Client: How does a small protein grip a mostly helical surface where oily side chains lie beside acidic ones? The target is a DUF7041 domain-containing protein from Trichinella, possibly just one domain of it.

Target sequence: MIPSRRNMNDAGHPSSNAVSTTLTVPTFNAVDRKLWFLRLDLFFQHQHIFDEFDKLHMALSAMPDEMVADLWDFLPNALNLPDPFTTFKHLCLKRTAQTKDQRILQALMNEELNDDKPSQFLRRLQRLLGGASDDIVESLFFSKLPLPIRTALVPFQDRPLIERAELADQIAAV

Starting minibinder: MIRRFEMIFDPKRDYKKAKFMDRLFEANIKRRREEGEPFKSHRREKYPLPDGNWKQIYTFERP

Predicted structure:
């Protein structure tokens, strides 16, 4: 590796050339943050970066501003702890998991059929759980139906969920 | 050994990252002093770019 002017600025990334290295800080992956942190940890190992403050500087430099803003309330506390990057990583991964789980839990705990038609209730669950698997939505929908309606729908389990909800409307009308 | 960290930010949209990076800079300096291993030098530089963004540079030199 040639010692050169480029080792401080040639890749456009702050850490790409600390010991005349050619690697760049892994691009932030909002979809799979666990994978991004794994790639980042490998980058740190390869570049012999062990200092927690250096790691945190590099990680935050690679993160979009809006993602840092989401963690704003937690970040000052991390700086006061012995392992600020490790703490930051844990909080980032924990917060993402809790948000998804919290939406599912809210739907389980707070949503009831009430006076709605079953088909209206199904559409409400689909809005609240947006992006959840059809199996989760289906299980929750049937768990909230009165037993007589649920039992009457058993012969129609091969039908699309919306059709079963519309059949439930007709059954409930009796 | 010298560590250099750079970022670009839009002052109109979101300055929270830049503000936190300033806190991180100060905390790192404080930590080194408390451990008895202060940086040989440290510098923060900030300047405007032609597109209206700003560039901010943090430099730390260890003994």
């Amino acid at each position: 590796m040639i010692p050169s002017r480029r080792n401080m600025n040639d890749a456009g990334h702050p850490s790409s050339n600390a010991v005349s290295t050619t690697l760049t800080v892994p691009t932030f992956n909002a979809v799979d943050r666990k994978l991004w942190f794994l790639r980042l940890d490998l980058f740190f190992q390869h570049q012999h970066i062990f200092d927690e403050f250096d790691k945190l500087h590099m990680a935050l430099s690679a993160m979009p501003d809006e993602m840092v803003a989401d963690l704003w309330d937690f970040l000052p506390n991390a700086l006061n702890l012995p392992d600020p990057f490790t703490t930051f990583k844990h909080l980032c991964l924990k917060r993402t998991a809790q948000t998804k789980d919290q939406r599912i839990l809210q739907a389980l705990m707070n949503e009831e059929l009430n006076d709605d038609k079953p088909s209206q209730f199904l559409r409400r669950l689909q809005r609240l759980l947006g992006g959840a698997s059809d199996d989760i939505v289906e299980s929750l929908f049937f768990s909230k139906l009165p037993l007589p309606i649920r039992t009457a729908l058993v012969p129609f389990q091969d039908r699309p969920l919306i059709e079963r909800a519309e059949l439930a409307d007709q059954i409930a009308a009796v | 050994m010298i560590r250099r960290f750079e970022m670009i930010f839009d002052p109109k949209r979101d300055y929270k990252k830049a503000k936190f990076m300033d806190r991180l800079f100060e905390a790192n300096i404080k930590r080194r002093r408390e451990e008895g291993e202060p940086f040989k030098s440290h510098r923060r530089e900030k300047y405007p770019l032609p597109d209206g963004n700003w560039k901010q540079i943090y430099t730390f030199e260890r003994p």

Consultant: It has to cover the oily parts without leaving buried charges unpaired. Initially, the binder's first helix lies across target F53, L56, H57, L60, W72, L75 and L79, while basic side chains meet target D51, D54 and D65. Every structure and binding verdict here comes from computation, not experiment.

Client: What about M to D at position 7 with K to A at position 16?

Consultant: Binder M7, in the first strand, has no lasting contact, and helical K16 rests on target W72. The variant is expected to enhance affinity and becomes the running best. A16 still touches W72, so lysine's length seems unnecessary, while D7 sits near the like charge of target D65. Neither edit can take sole credit.

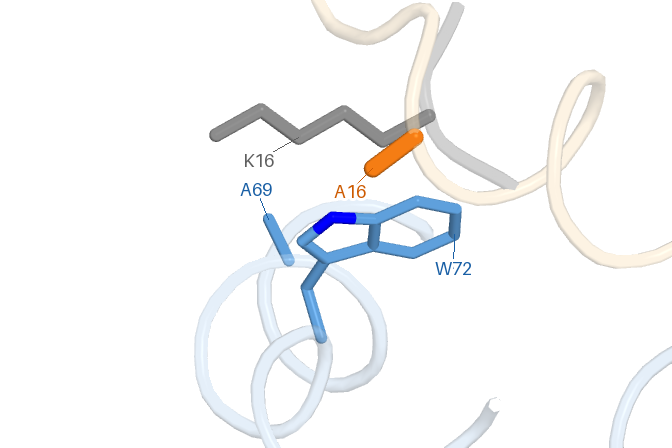
K to A at position 16 beside target A69 and W72, with old side chains gray, new ones orange and target residues blue. These views use one predicted model apiece and draw its polar contacts as dashes; a bond that most other predictions lack is treated as absent in the text.

Client: And R to K at position 3 with F to L at position 60?

Consultant: Both are strand residues: R3 lies against target D54 in a salt bridge, and F60 meets target H57. The calculation strongly disfavors the pair. Lysine keeps the bridge without the packing, and leucine loses touch with H57. Either loss could matter.

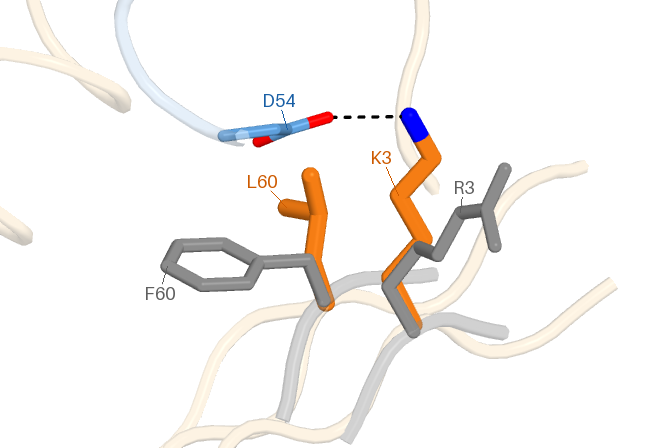
R to K at position 3 and F to L at position 60 near target D54, with the old binder overlaid on the new pose.

Client: F to I at position 20?

Consultant: This helical phenylalanine covers target L60, W72, L75, P76 and L79. The edit is predicted to improve binding and joins the running best. Isoleucine keeps L60, W72 and L75. The pose shifts, and the backbone at binder A16 and K17 gains hydrogen bonds to target D65, though K17's salt bridge goes. A smaller side chain may let the helix settle better.

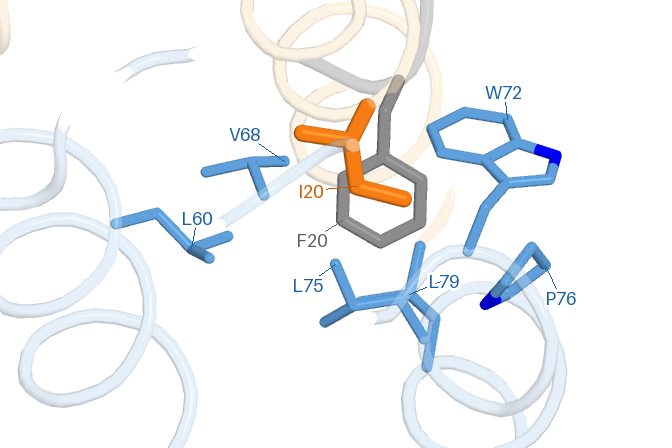
F to I at position 20 among target L60, W72, L75 and L79, with the old binder overlaid on the new pose.

Client: R to K at position 13?

Consultant: In the running best, this loop arginine forms a salt bridge with target D65. The swap is expected to reduce affinity. The pose moves and lysine finds no stable partner, perhaps lacking arginine's reach and broad hydrogen-bonding head.

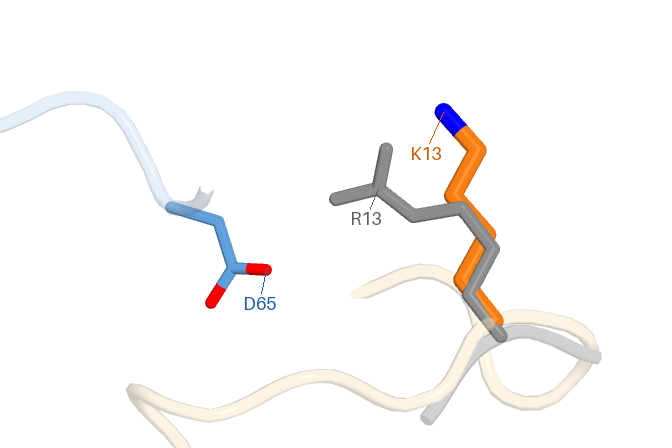
R to K at position 13 near target D65.

Client: R to Y at position 3 with L to W at position 24?

Consultant: R3 pairs with target D54, and helical L24 nestles among target F53, L56, H57 and L79. This variant is predicted to impair binding severely. Tyrosine trades the salt bridge for contact with target M58. Tryptophan adds a hydrogen bond to F53's backbone, but in the shifted pose binder I20 leaves target L60. Lost charge or excess bulk could be responsible.

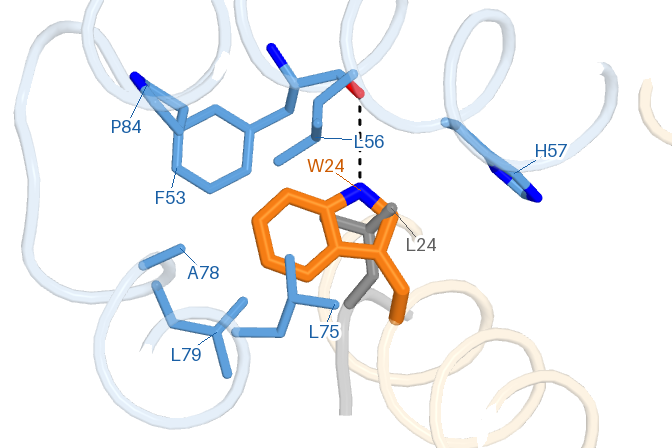
L to W at position 24 among target F53, L56, H57 and L79.

Client: E to G at position 6?

Consultant: This strand glutamate only grazes target N7 and S61. The edit is heavily disfavored by the calculation. Binder R3 and F5 both leave target D54, with R3 moving toward target L23, Q47 and I49. Glycine's flexibility may loosen the strand that positions them.

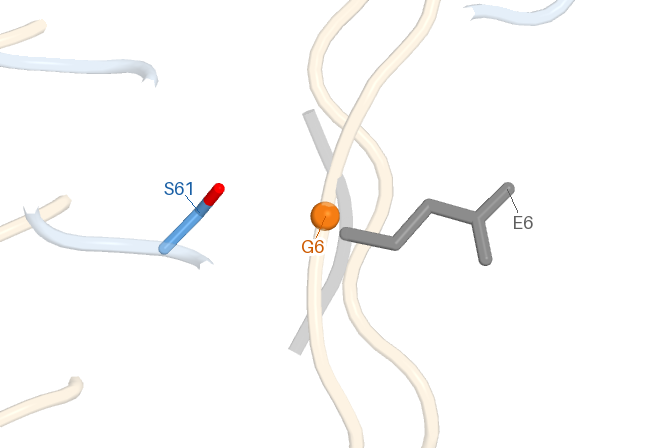
E to G at position 6 near target S61, with the old binder overlaid on the new pose.

Client: F to S at position 5 with N to I at position 28?

Consultant: Strand residue F5 spans target D54, H57 and M58, and helical N28 touches target F53. A large reduction in affinity is expected. The binder adopts a different pose, with serine skimming target H57 and S61 and isoleucine meeting F53, D54 and H57. Losing the ring plausibly removes an anchor, though either edit may contribute.

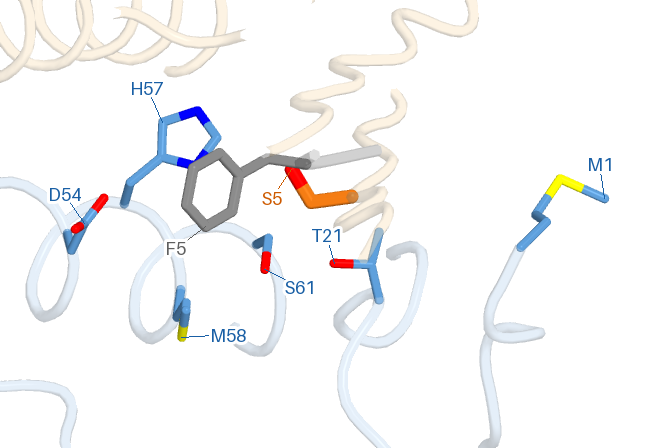
F to S at position 5, with target D54, H57, M58 and S61 among the residues drawn.

Client: R to K at position 4 with R to H at position 23?

Consultant: Strand residue R4 lies against target D10, while helical R23 brushes target W72, P76 and L79. The calculation strongly disfavors this variant. As the pose shifts, lysine leaves D10 and histidine settles on W72. The lost contact may matter, but the cause is unclear.

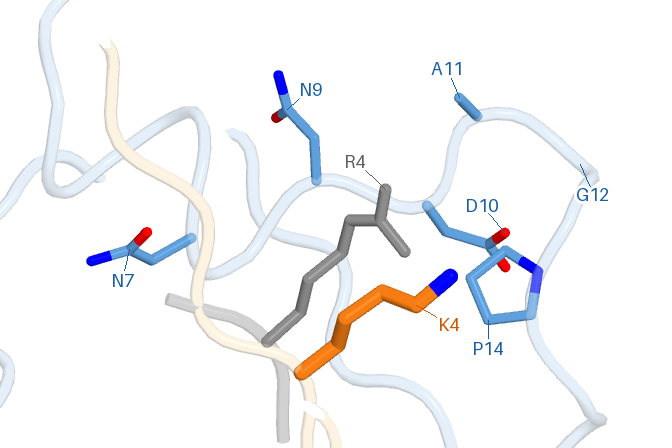
R to K at position 4 near target N7 and D10.

Client: R to M at position 23 with N to W at position 28?

Consultant: R23 skirts the target's W72 patch, and N28 meets target F53. Together the edits are predicted to impair binding greatly. Methionine rests on target W72 and P76, and tryptophan on F53, but binder F5 leaves target M58 and binder R62 loses its bridge to target D51. Local packing may come at the expense of overall fit.

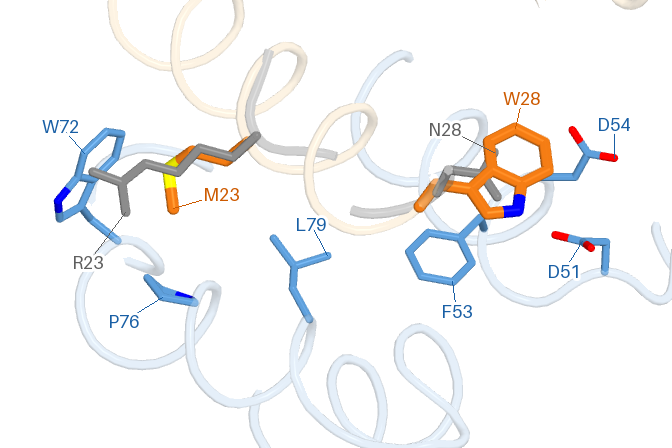
R to M at position 23 and N to W at position 28 near target F53, W72 and P76.

Client: I to E at position 2 with R to M at position 3?

Consultant: Strand residue I2 has no consistent partner, whereas R3 bridges to target D54. Affinity is expected to be sharply reduced. In the shifted pose, glutamate also lacks a partner and methionine hardly reaches D54. Removing positive charge beside that acid is a likely cost.

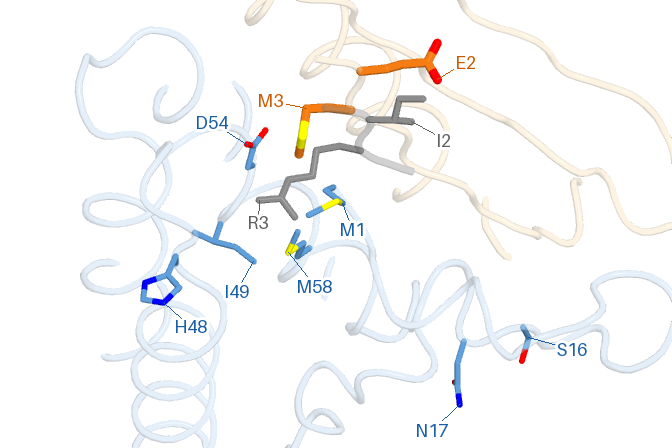
I to E at position 2 and R to M at position 3, with target I49, D54 and M58 among the residues drawn.

Client: K to M at position 17 with M to I at position 21?

Consultant: Both are helical. K17 hydrogen-bonds to the backbone of target L60, S61 and M63, and M21 lies on target H57, L60 and S61. The pair is strongly disfavored by the calculation, and no reliable pose emerges. Methionine cannot replace lysine's side-chain hydrogen bonds, and branched isoleucine may fit poorly, but these are inferences.

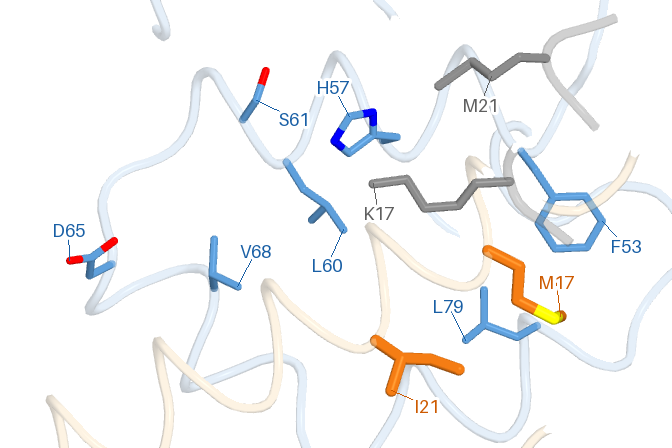
K to M at position 17 and M to I at position 21 near target H57, L60, S61 and D65.

Client: A to L at position 27?

Consultant: This helical alanine sits just within reach of target F53 and L79. The edit is predicted to impair binding substantially. Leucine and binder R23 now lean on L79, while binder I20 loses target L60. The added bulk may lever the helix out of position.

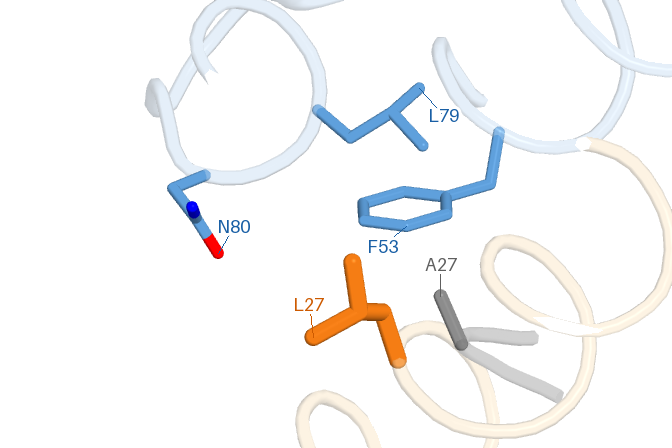
A to L at position 27 near target F53 and L79.

Client: N to M at position 28?

Consultant: Asparagine rests against target F53. Replacing it is expected to reduce affinity greatly, and the pose becomes uncertain. Like isoleucine and tryptophan, methionine is larger and oilier, suggesting that a compact polar residue suits this spot. Only this variant isolates the position.

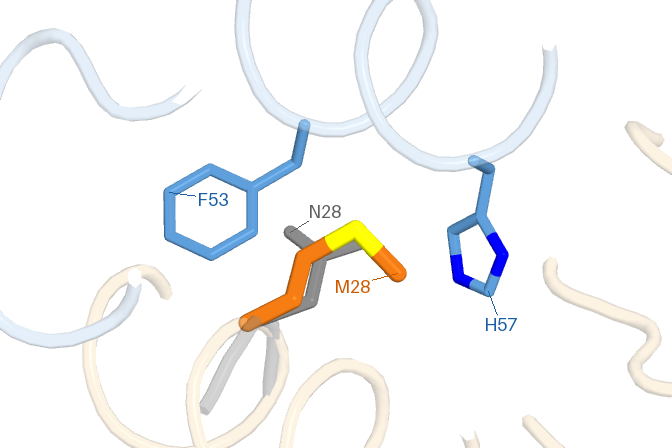
N to M at position 28 near target F53 and H57, with the variant overlaid on the earlier pose.

Client: F to S at position 25 with F to Q at position 60?

Consultant: Helical F25 makes no sustained target contact, and binder F60 touches target H57. The calculation heavily disfavors the variant and gives no trustworthy pose. These rings may support the binder's own fold, though the contacts cannot establish that.

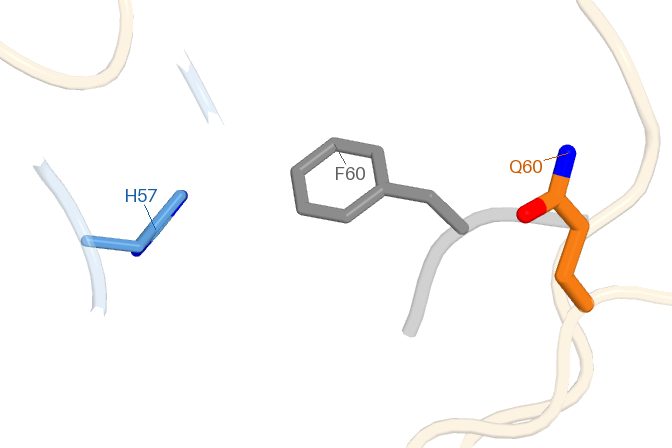
F to Q at position 60 near target H57, with the variant overlaid on the earlier pose.

Client: A to L at position 16 with F to W at position 25?

Consultant: A16 tucks against target V68, A69 and W72, its backbone bonded to target D65, while F25 has no regular partner. The variant is predicted to impair binding. Leucine loses V68 and the hydrogen bond, binder I20 slips off target L60, and tryptophan gains no contact. Crowding at position 16 is plausible, though not isolated.

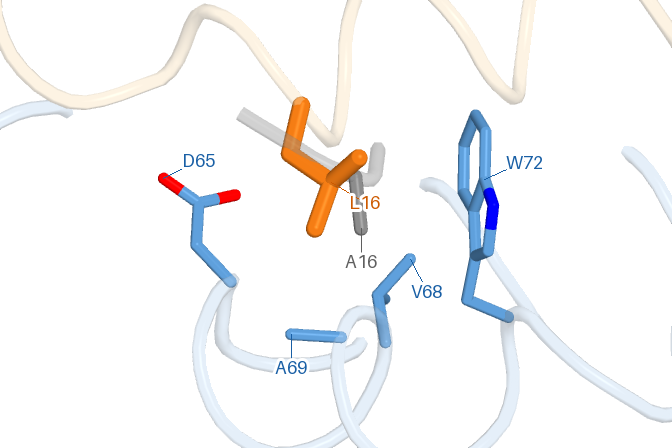
A to L at position 16 beside target D65, V68, A69 and W72.

Client: F to M at position 5 with L to P at position 24?

Consultant: F5 covers target D54, H57 and M58, and L24 fits against target F53, L56, H57 and L79. A steep reduction in affinity is expected, with no dependable pose. Proline probably disrupts the helix, obscuring whatever methionine does.

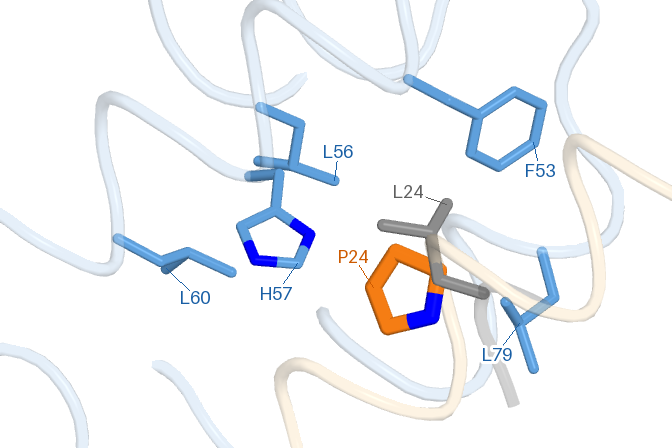
L to P at position 24 among target F53, L56, H57 and L79.

Client: Y to E at position 15 with I to L at position 20?

Consultant: Helical Y15 lies against target D65, and I20 against target L60, W72 and L75. The calculation disfavors this combination. In the shifted pose, leucine keeps those partners and adds target V68, while glutamate scarcely touches D65. Repulsion between the acids may outweigh the added packing.

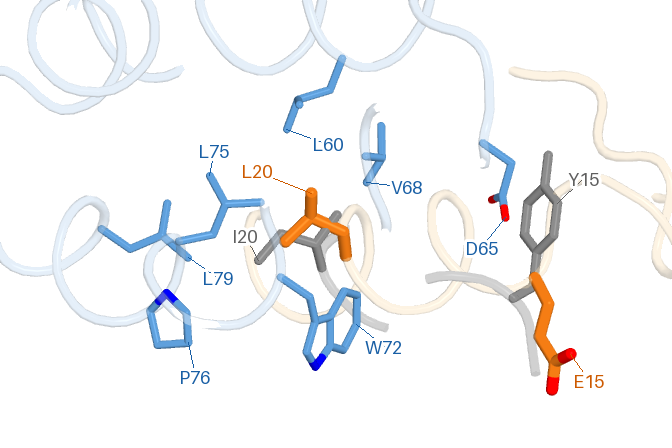
Y to E at position 15 and I to L at position 20 near target L60, D65, V68 and W72.

Client: W to Y at position 54 with R to Y at position 62?

Consultant: Binder W54, in the third strand, has no persistent target contact, while loop residue R62 forms salt bridges with target D51 and D54. The variant is predicted to improve binding and becomes the running best. The pose shifts, binder Y54 remains without a partner, and Y62 only brushes the acids. The contacts do not explain the gain.

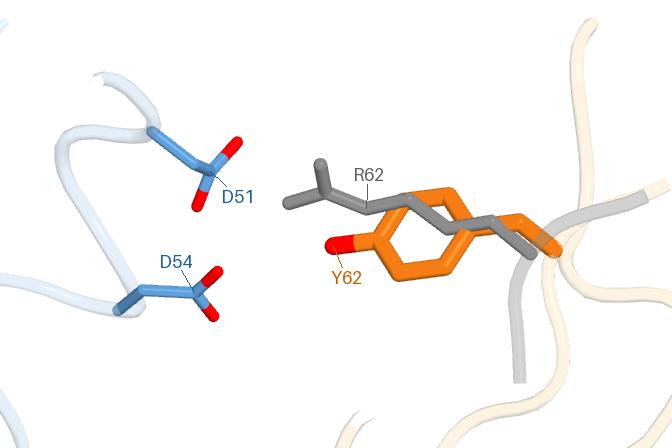
R to Y at position 62 near target D51 and D54.

Client: Which design is best overall?

Consultant: That last variant, which is expected to enhance affinity greatly over the start and has a confidently modelled interface. It carries D7, A16, I20, Y54 and Y62, with D7 now hydrogen-bonding to target H57 and S61.

Final sequence: MIRRFEDIFDPKRDYAKAKIMDRLFEANIKRRREEGEPFKSHRREKYPLPDGNYKQIYTFEYP

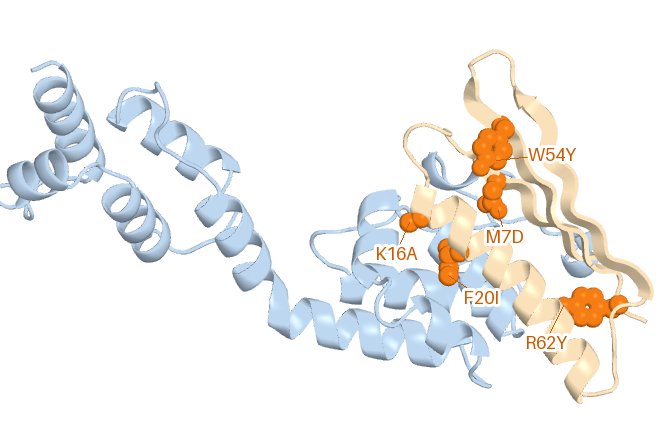
The final complex, with the target pale blue, the binder pale orange and side chains that differ from the start as orange spheres.

Client: So what does this target want?

Consultant: The predictions favor a closely seated helix. Binder I20, M21 and L24 supply medium-sized hydrophobic side chains for the surface running from target F53 to W72 and L75. Small A16 fits beside target V68 and A69, while K17 hydrogen-bonds to the target backbone. Binder F5 and Y58 provide rings against target H57, and R3 and R31 pair with target D54 and D51. Arginine at position 62 appears dispensable.

The calculation disfavors leucine at position 27, larger oily residues at 28, glycine at 6 and lysine in place of R13. Evidence from paired edits, which is less certain, also argues against bulk at 16 or 24, proline in the helix, an acid at 15, and replacing R3, F5, K17 or F60. Above all, the predictions discourage extra packing that pulls binder I20 away from target L60.